Reading the interface between an antibody and a PTS sugar transporter subunit IIA

Target, PTS sugar transporter subunit IIA from Bacteria candidate phyla: MRLTNLLQPELIKLDLENQSKVAVLEELISLLAAANRIKDQEGFTRAVLDRESQRSSGIGRGVAIPHARNEAISQPSIALGRSREGIDFEALDHGPVHLIFLLATPLNAGADHLKALARLARILRHPEYRQALLDANTKDEIIKIIEEAE
Starting antibody Fv, heavy (H:) then light (L:) chain: VH: EVQLQQSGPGLVKPSQTLSLTCAISGDSISSSFVTWNWIRQSPSRGLEWLGRTYYISRWNNDYAVSVKSRITINPDTSKNQFSLQLNSVTPEDTAVYYCARDGGPDVPLSYGVGLGVWGQGTMVTVSS VL: QAVVTQPASVSGSPGQSITISCTGTSSDVRDLNFISWYQQHPGKAPKLIIYEVSERPSGISYRFSGSKSGNTASLTISGLQAEDEANYYCSSTLDGFSFGGGTKVTVL

Predicted structure:
């Protein structure tokens, strides 16, 4: 499964409008809902927040990968939000988060979920790819960066 | 400081069930971004991954095709442990069995990265 | 799951460099971005020494390095020392773990 099959321009928010962890997650979930990827927005929101309460998905170096599998998800999808100011996401390194990748997967696609997480994590461990994503001016540039890095 | 401590019998008769337990300290079995794995190593073969359990929205299991019909891996959240049960064993199941966590000690997002924390190993002999 | 193969043995003299190959069968070479390497001394559990082709976990000597070209990942041990004598395993990691047959390294 290629990440560019999961991340489409309509699922990218180049400038997040919200500043808090919960509000940012809700903003990204609304993006998935607007793209018809969620059958039950309230149910999926609860799943993401429950998962996040167990351990922050803010993995350091300005990145978070919130994720959940849920029966409300119609197809595997990634929503990306960027914040130039940074979000307090309770990251493990206690730093602000600037790139948030929300991974949403149908309940019956567990193997695809793990593969998507592994592929995202590998890309985002590279500072050159993180910087390129932060410097991008268009949604299409974001897609090209992911396509070349994956 | 994540440590994995294995327990279970070292001798099992053919046709019986092999049963091992792995106790986790320094981490929670319900932790995100990690998987809990069983691997074995036979004297005539190298390392063989058997399967894993992990929590994403619910408990999930993945099993190697070679043992899928006989294996069960169960988490026990109250004891912070996970188990291996392998049914209907034969002498070909004689091996050193290891539990391991996917993810290095310093790799916080680690699905499919590598087995960074290992238990001490348990030699299991299947013999009459 | 990608099947990986390794040579049965490799040898070298102290101070030299040796390389162990790990050749996959995947049709997508990007699947080999997910290769890990393990060192195992007799009677001990394997130890992760390289992940994601070339990354070293904390505490692993810089003498161990990894690379990939096409469908072949490689582990290089530079400045070979007596304590490097061990078995070395590669594994593909994306769809569970698939270990190679192992390579015995002998220090001459």
């Amino acid at each position: 499964m290629r990440l560019t099959n999961l991340l489409q321009p309509e699922l990218i928010k180049l400038d997040l409008e919200n500043q808090s962890k919960v509000a940012v997650l809700e903003e990204l979930i609304s993006l998935l809902a607007a793209a018809n990827r969620i059958k039950d927005q309230e149910g999926f929101t609860r799943a993401v927040l429950d998962r996040e309460s167990q351990r922050s998905s803010g993995i350091g170096r300005g990145v978070a990968i919130p994720h959940a599998r849920n029966e409300a998800i119609s197809q595997p999808s990634i929503a990306l939000g960027r914040s130039r100011e940074g979000i307090d996401f309770e990251a493990l390194d206690h730093g602000p988060v600037h790139l948030i990748f929300l991974l949403a997967t149908p309940l019956n696609a567990g193997a695809d979920h793990l593969k998507a997480l592994a592929r995202l994590a590998r890309i985002l461990r590279h500072p050159e790819y993180r910087q390129a994503l932060l410097d991008a001016n268009t949604k299409d540039e974001i897609i090209k960066i992911i396509e070349e890095a994956e | 400081e994540v440590q994995l401590q294995q327990s279970g019998p070292g001798l099992v008769k053919p046709s019986q069930t092999l049963s091992l337990t792995c106790a986790i300290s320094g981490d929670s079995i319900s932790s995100s971004f990690v998987t809990w794995n069983w691997i074995r190593q036979s004297p005539s073969r190298g390392l063989e991954w058997l399967g894993r359990t992990y929590y994403i929205s619910r408990w999930n299991n993945d099993y190697a095709v070679s043992v899928k019909s006989r294996i069960t891996i169960n988490p026990d959240t109250s004891k912070n442990q996970f188990s291996l049960q392998l049914n209907s064993v034969t002498p070909e199941d004689t091996a050193v069995y290891y539990c391991a966590r996917d993810g290095g000690p310093d790799v916080p997002l680690s699905y499919g990265v590598g087995l960074g924390v290992w238990g001490q190993g348990t030699m299991v002999t299947v013999s009459s | 799951q990608a099947v990986v193969t390794q040579p049965a043995s490799v040898s070298g003299s102290p101070g030299q460099s040796i390389t162990i190959s790990c050749t996959g069968t995947s049709s997508d070479v990007r699947d080999l971005n997910f290769i890990s390497w393990y060192q195992q001394h007799p009677g001990k559990a394997p130890k992760l020494i390289i992940y994601e082709v070339s990354e070293r976990p904390s505490g692993i000597s810089y003498r161990f390095s990894g690379s990939k070209s096409g469908n072949t990942a490689s582990l290089t041990i530079s400045g070979l020392q007596a304590e490097d004598e061990a078995n070395y395993y590669c594994s593909s990691t994306l769809d569970g773990f698939s270990f190679g047959g192992g390579t015995k390294v002998t220090v001459l």

Residues are numbered sequentially along each chain; those without a prefix belong to the target. Every structure and binding effect described here is calculated by computer, and none has been measured in a laboratory.

The target site mixes basic side chains with a greasy patch. In the starting model, H:Ser57 and H:Asn60 hydrogen-bond to Arg69, H:Leu109 fills a pocket of Ile59, Ile65 and Ala121, and H:Tyr54 and H:Ile56 cover Leu114. On the light chain, L:Phe34 lies over Ala118, Arg119 and Arg122, while L:Asp31, L:Glu52 and L:Asp95 form salt bridges with Arg119, Arg125 and Lys115. Each trial below makes one or more replacements in the parent, the best design so far.

What happens when H:Ser57Ile puts a greasy side chain in CDR-H2? The replacement is predicted to destabilize the complex strongly, and the parent stays. Serine touches Arg69 and hydrogen-bonds to its backbone; isoleucine keeps the touch but loses the bond. The likely reason is that a nonpolar side chain cannot replace that polar contact.

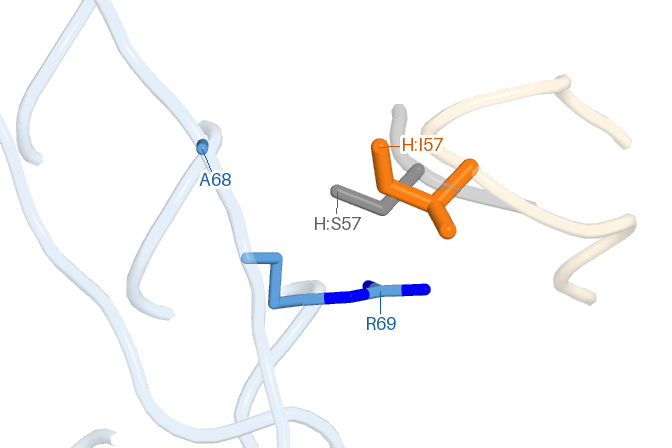
H:Ser57Ile in close-up, with the old side chain gray, the new one orange, and target residues Ala68 and Arg69 blue. These views use one predicted model apiece and draw its polar contacts as dashes; the text counts only contacts that most of the models share.

Does a larger aromatic ring help in CDR-L1, as L:Phe34Trp? It is a poorer predicted binder, so the parent is kept. Tryptophan still covers Ala118, Arg119 and Arg122, and H:Thr35 newly touches Leu114, but neighboring L:Asp31 loses its salt bridge with Arg119. Perhaps the extra bulk disturbs that neighbor.

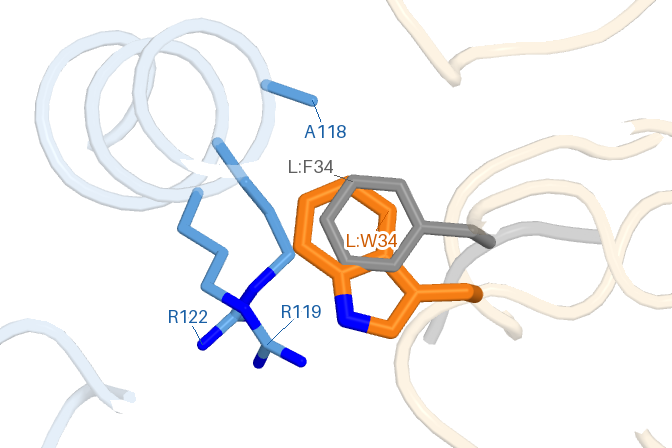
L:Phe34Trp in close-up, with target residues Ala118, Arg119 and Arg122.

How does H:Asn60Asp/H:Leu109Phe fare, adding an acid in CDR-H2 and an aromatic ring in CDR-H3? The pair is favored by the calculation and becomes the new parent. H:Asp60 turns a hydrogen bond with Arg69 into a salt bridge. H:Phe109 still fills the pocket of Ile59, Ile65 and Ala121, though the old backbone hydrogen bond to Arg125 is gone. An acid plausibly suits Arg69 better than a neutral amide, but the trial cannot divide the gain between the two.

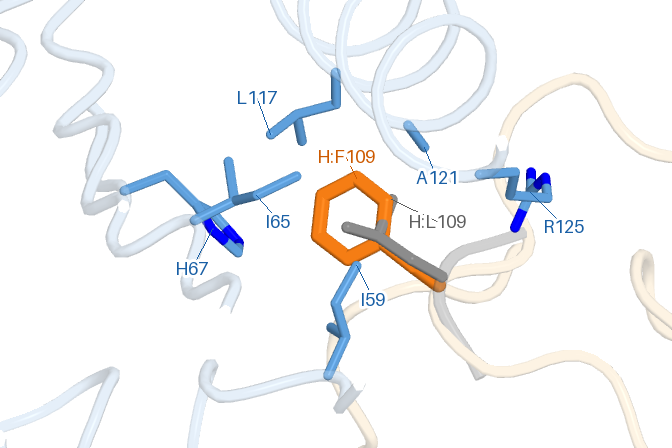
H:Leu109Phe in close-up, with target residues Ile59, Ile65, His67, Leu117, Ala121 and Arg125.

Can a branched aliphatic side chain do the ring's job, as L:Phe34Ile? Predicted affinity is much lower, and the parent stands. Phenylalanine covers three target residues; isoleucine only grazes Arg122. Contacts to Arg51, Glu150 and Lys115 from other binder residues also disappear. Isoleucine probably lacks the flat, broad surface needed here.

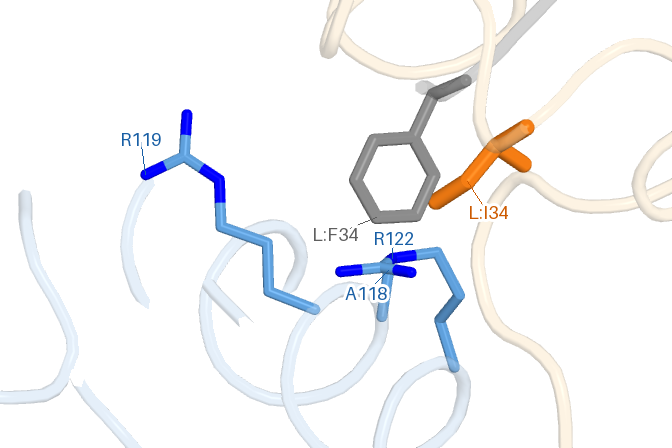
L:Phe34Ile in close-up, with target residues Ala118, Arg119 and Arg122.

What if two acids go at once, in H:Asp60Tyr/L:Glu52Val? The result is a large predicted loss, and the parent is unchanged. Before, H:Asp60 pairs with Arg69 and L:Glu52 with Arg125. Afterward, the model places neither new side chain reliably, so their contacts cannot be read. Losing negative charge opposite two arginines is a plausible cause, but the shares of the two replacements remain unknown.

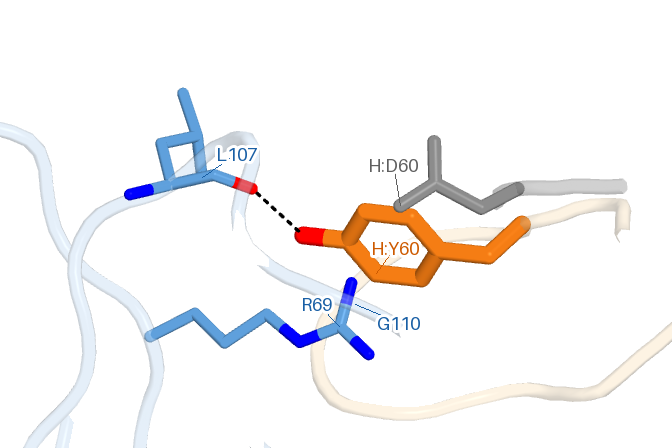
H:Asp60Tyr in close-up, with target residues Arg69, Leu107 and Gly110.

Does L:Arg30Trp, trading charge for a large ring in CDR-L1, change much? The calculation sees no real difference, and the parent is retained. Arginine touches Glu150 and Arg2, the latter despite their like charges; tryptophan holds no lasting contact. Meanwhile H:Asp27 and H:Ser31 gain polar contacts with Arg55, which may offset the loss.

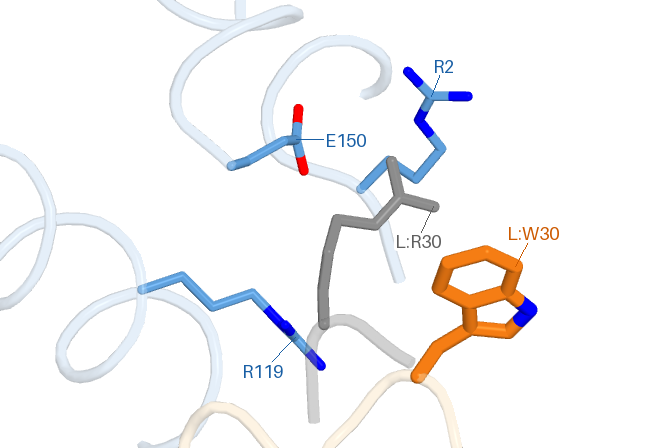
L:Arg30Trp in close-up, with target residues Arg2, Arg119 and Glu150.

Consider H:Ser32Met/H:Arg52Tyr/L:Tyr51Asn, in CDR-H1, CDR-H2 and the light-chain framework. Is it better? Predicted affinity is about level, so the parent remains. H:Met32 gives up serine's hydrogen bond to Arg51 but spreads over Arg51, Ser56, Ser57 and His67. H:Tyr52 settles on Leu114, and L:Asn51 loses a faint touch on Arg125. H:Phe33 gains greasy contacts while H:Phe109 loses Ile65, so gains and losses may simply cancel.

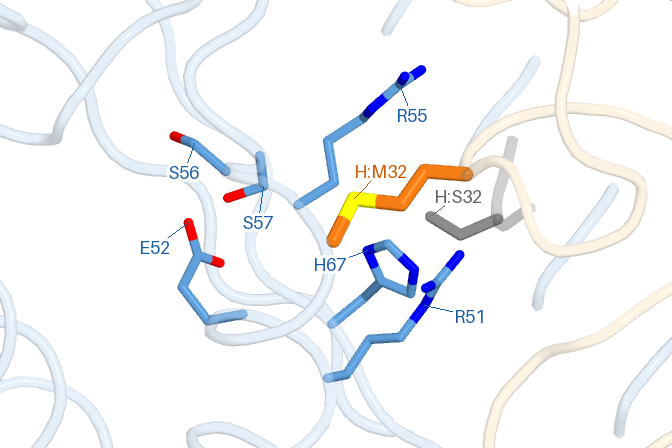
H:Ser32Met in close-up, with target residues Arg51, Glu52, Arg55, Ser56, Ser57 and His67.

Would H:Ser32Arg, a long basic side chain in CDR-H1, suit a site already rich in arginine? It is a better predicted binder and becomes the parent. Serine reaches only Arg51. Arginine lies close to Arg51, a like charge, but forms a salt bridge with Glu52, hydrogen-bonds to the backbone of Arg55 and His67, and touches Ser57. Its reach and these polar partners probably outweigh the repulsion.

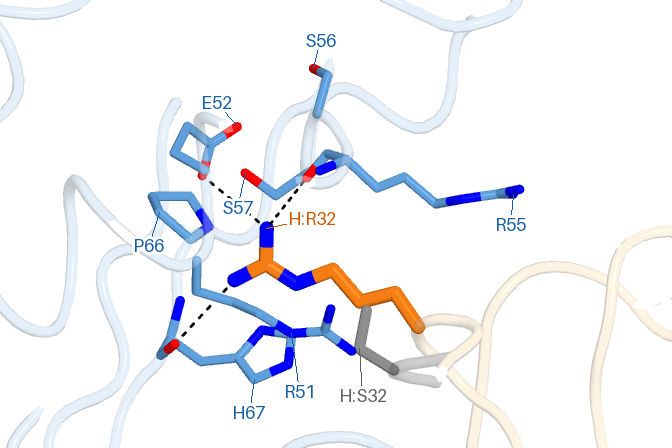
H:Ser32Arg in close-up, with target residues Arg51, Glu52, Arg55, Ser56, Ser57, Pro66 and His67.

What do two tyrosines and an amide do in H:Arg58Tyr/H:Asp60Tyr/L:Glu52Gln? The combination is disfavored by the calculation, and the parent holds. H:Tyr58 keeps Leu107 but loses a backbone hydrogen bond to Arg69. H:Tyr60 touches Arg69 without a salt bridge, and L:Gln52 has only a hydrogen bond where glutamate has a salt bridge with Arg125. Weaker charge pairing is a reasonable explanation, with no single replacement to blame.

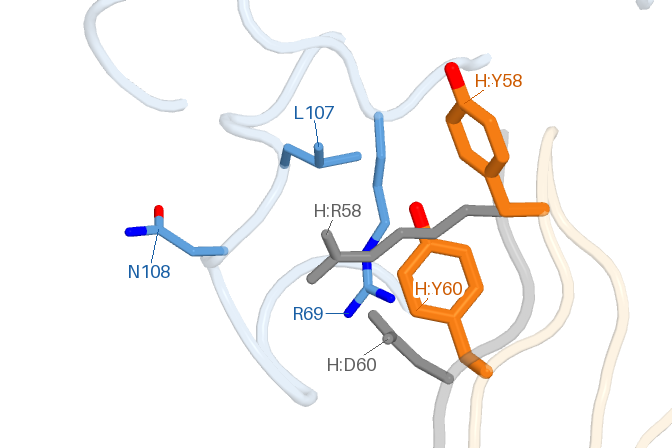
H:Arg58Tyr and H:Asp60Tyr in close-up, with target residues Arg69, Leu107 and Asn108.

Now H:Ser57Asp/H:Asp102Gly: one acid arrives in CDR-H2 as another leaves CDR-H3. Does it pay? It is predicted to destabilize the complex, and the parent stays. H:Asp57 gains a salt bridge with Arg69 but loses serine's hydrogen bond to that residue's backbone. Position H:102 has no lasting target contact either way, and H:Arg32 loses its bond to the backbone of His67. The contacts do not settle which replacement hurts.

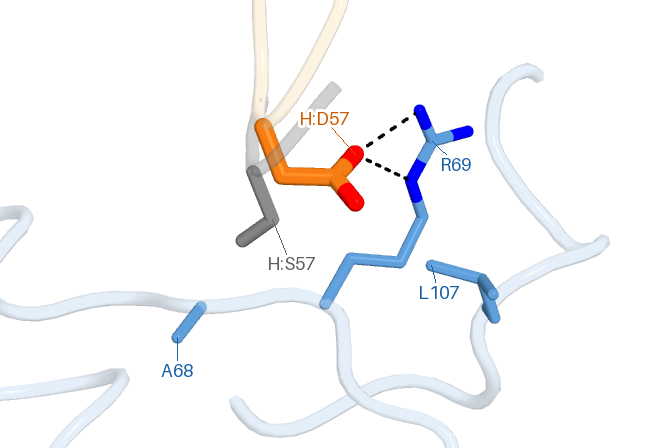
H:Ser57Asp in close-up, with target residues Ala68, Arg69 and Leu107.

Can an aromatic ring stand in for the CDR-H1 arginine, in H:Arg32Phe/L:Arg30Gly? Predicted affinity is lower, and the parent is kept. H:Phe32 still touches Arg51, Arg55 and His67 but loses the salt bridge with Glu52 and the backbone hydrogen bonds. L:Gly30 no longer reaches Arg2 or Glu150. Lost polar contacts may explain the drop, though the two replacements are not separated.

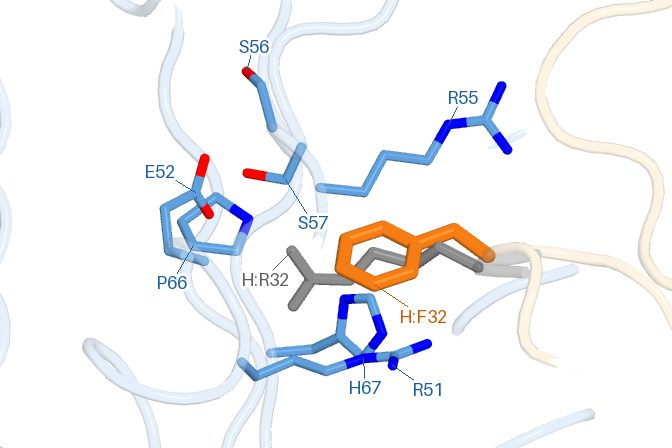
H:Arg32Phe in close-up, with target residues Arg51, Glu52, Arg55, Ser56, Ser57, Pro66 and His67.

Does H:Gly104Asp, an acid in CDR-H3, matter by itself? Predicted binding is essentially unchanged, and the parent remains. Neither glycine nor aspartate keeps a lasting target contact, which fits the flat result. Small greasy gains by H:Phe33 on Leu117 and H:Phe109 on Leu124 make no visible difference.

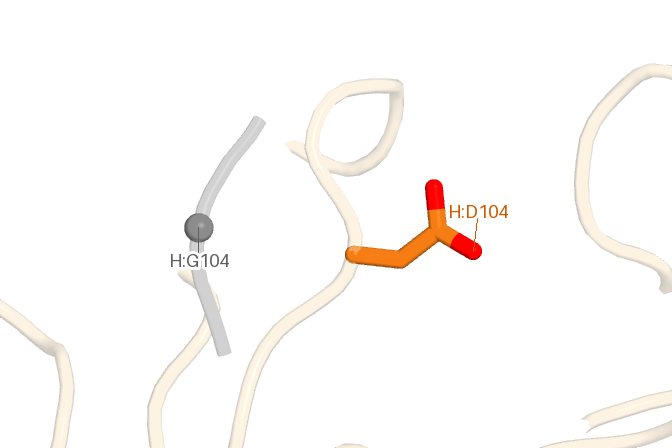
H:Gly104Asp in close-up, with the old binder laid onto the new pose and no target residue close enough to be drawn.

How does a tiny polar side chain do in CDR-L1, as L:Phe34Ser? This is another large predicted loss, and the parent stands. Phenylalanine's contacts with Ala118, Arg119 and Arg122 all vanish, and serine makes no lasting ones. It is probably too small to cover this surface.

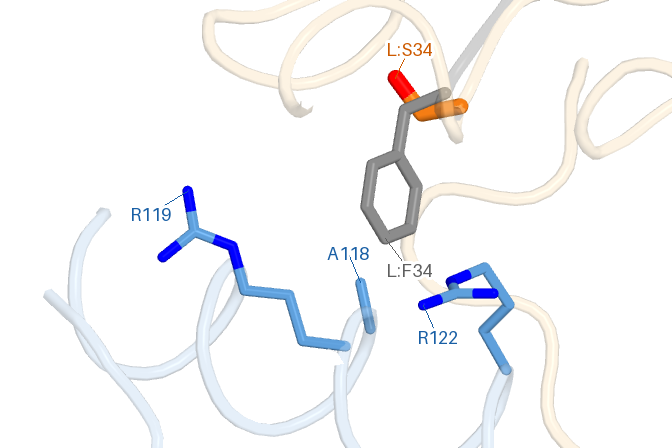
L:Phe34Ser in close-up, with target residues Ala118, Arg119 and Arg122.

What about three acids together, H:Ser57Asp/H:Gly104Asp/H:Pro105Glu? The set is predicted to stabilize the complex and becomes the parent. H:Asp57 exchanges serine's hydrogen bond to the backbone of Arg69 for a salt bridge with Arg69. H:Asp104 and H:Glu105 make no lasting target contact. H:Arg32 loses its salt bridge with Glu52 but hydrogen-bonds to the backbone of Ser56. Added negative charge may suit this basic site, yet the gain belongs to the set, not to any one member.

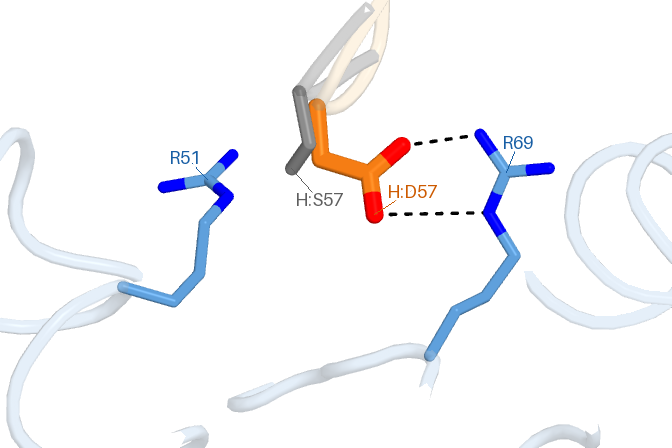
H:Ser57Asp in close-up, with the old binder laid onto the new pose and target residues Arg51 and Arg69.

Is a smaller greasy side chain enough in the CDR-H3 pocket, as H:Phe109Val? It is a poorer predicted binder, so the parent is kept. Phenylalanine touches Ile59, Ile65, His67, Leu117 and Ala121; valine keeps only Ile59 and Ala121, though it adds a backbone hydrogen bond to Arg125. Valine is probably too small to fill the pocket.

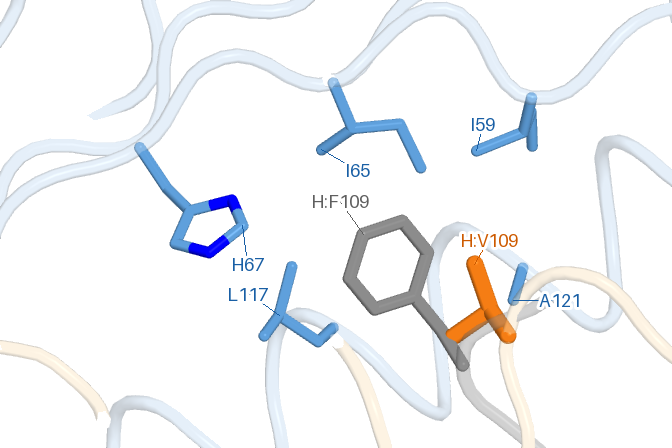
H:Phe109Val in close-up, with target residues Ile59, Ile65, His67, Leu117 and Ala121.

The best design overall is therefore the parent carrying H:Ser32Arg, H:Ser57Asp, H:Asn60Asp, H:Gly104Asp, H:Pro105Glu and H:Leu109Phe. Its predicted gain over the starting antibody is large.

Final antibody Fv, heavy then light chain: VH: EVQLQQSGPGLVKPSQTLSLTCAISGDSISSRFVTWNWIRQSPSRGLEWLGRTYYIDRWDNDYAVSVKSRITINPDTSKNQFSLQLNSVTPEDTAVYYCARDGDEDVPFSYGVGLGVWGQGTMVTVSS VL: QAVVTQPASVSGSPGQSITISCTGTSSDVRDLNFISWYQQHPGKAPKLIIYEVSERPSGISYRFSGSKSGNTASLTISGLQAEDEANYYCSSTLDGFSFGGGTKVTVL

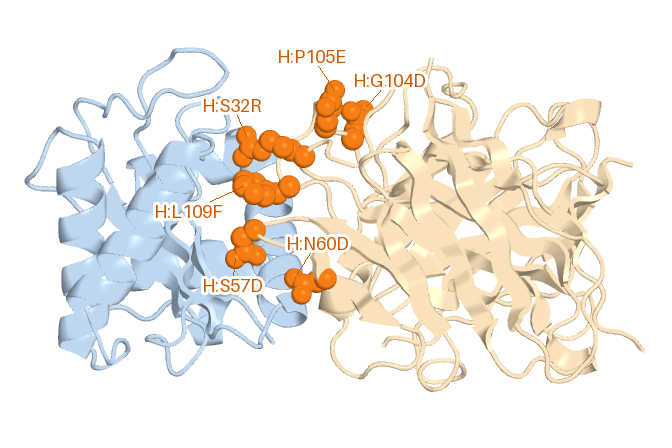
The whole final complex, with the target pale blue, the binder pale orange, and side chains that differ from the start shown as orange spheres.

What does this target want from a binder? The predictions favor acids opposite its arginines. H:Asp60 and H:Asp57 both pair with Arg69, though each arrived alongside other replacements, and H:Asp57 also appears in a losing pair. L:Glu52 pairs with Arg125, and both sets that replace it lose, but never in isolation. The greasy pocket favors a large aromatic at H:109: valine alone is worse, while phenylalanine's advantage over leucine was never tested alone. L:34 gives the clearest lesson: keep phenylalanine, since tryptophan, isoleucine and serine each lose by themselves. At H:32, arginine beats serine on its own, apparently through reach and polar contacts. Avoid a greasy side chain at H:57, and be wary of giving up the acids at H:60 and L:52.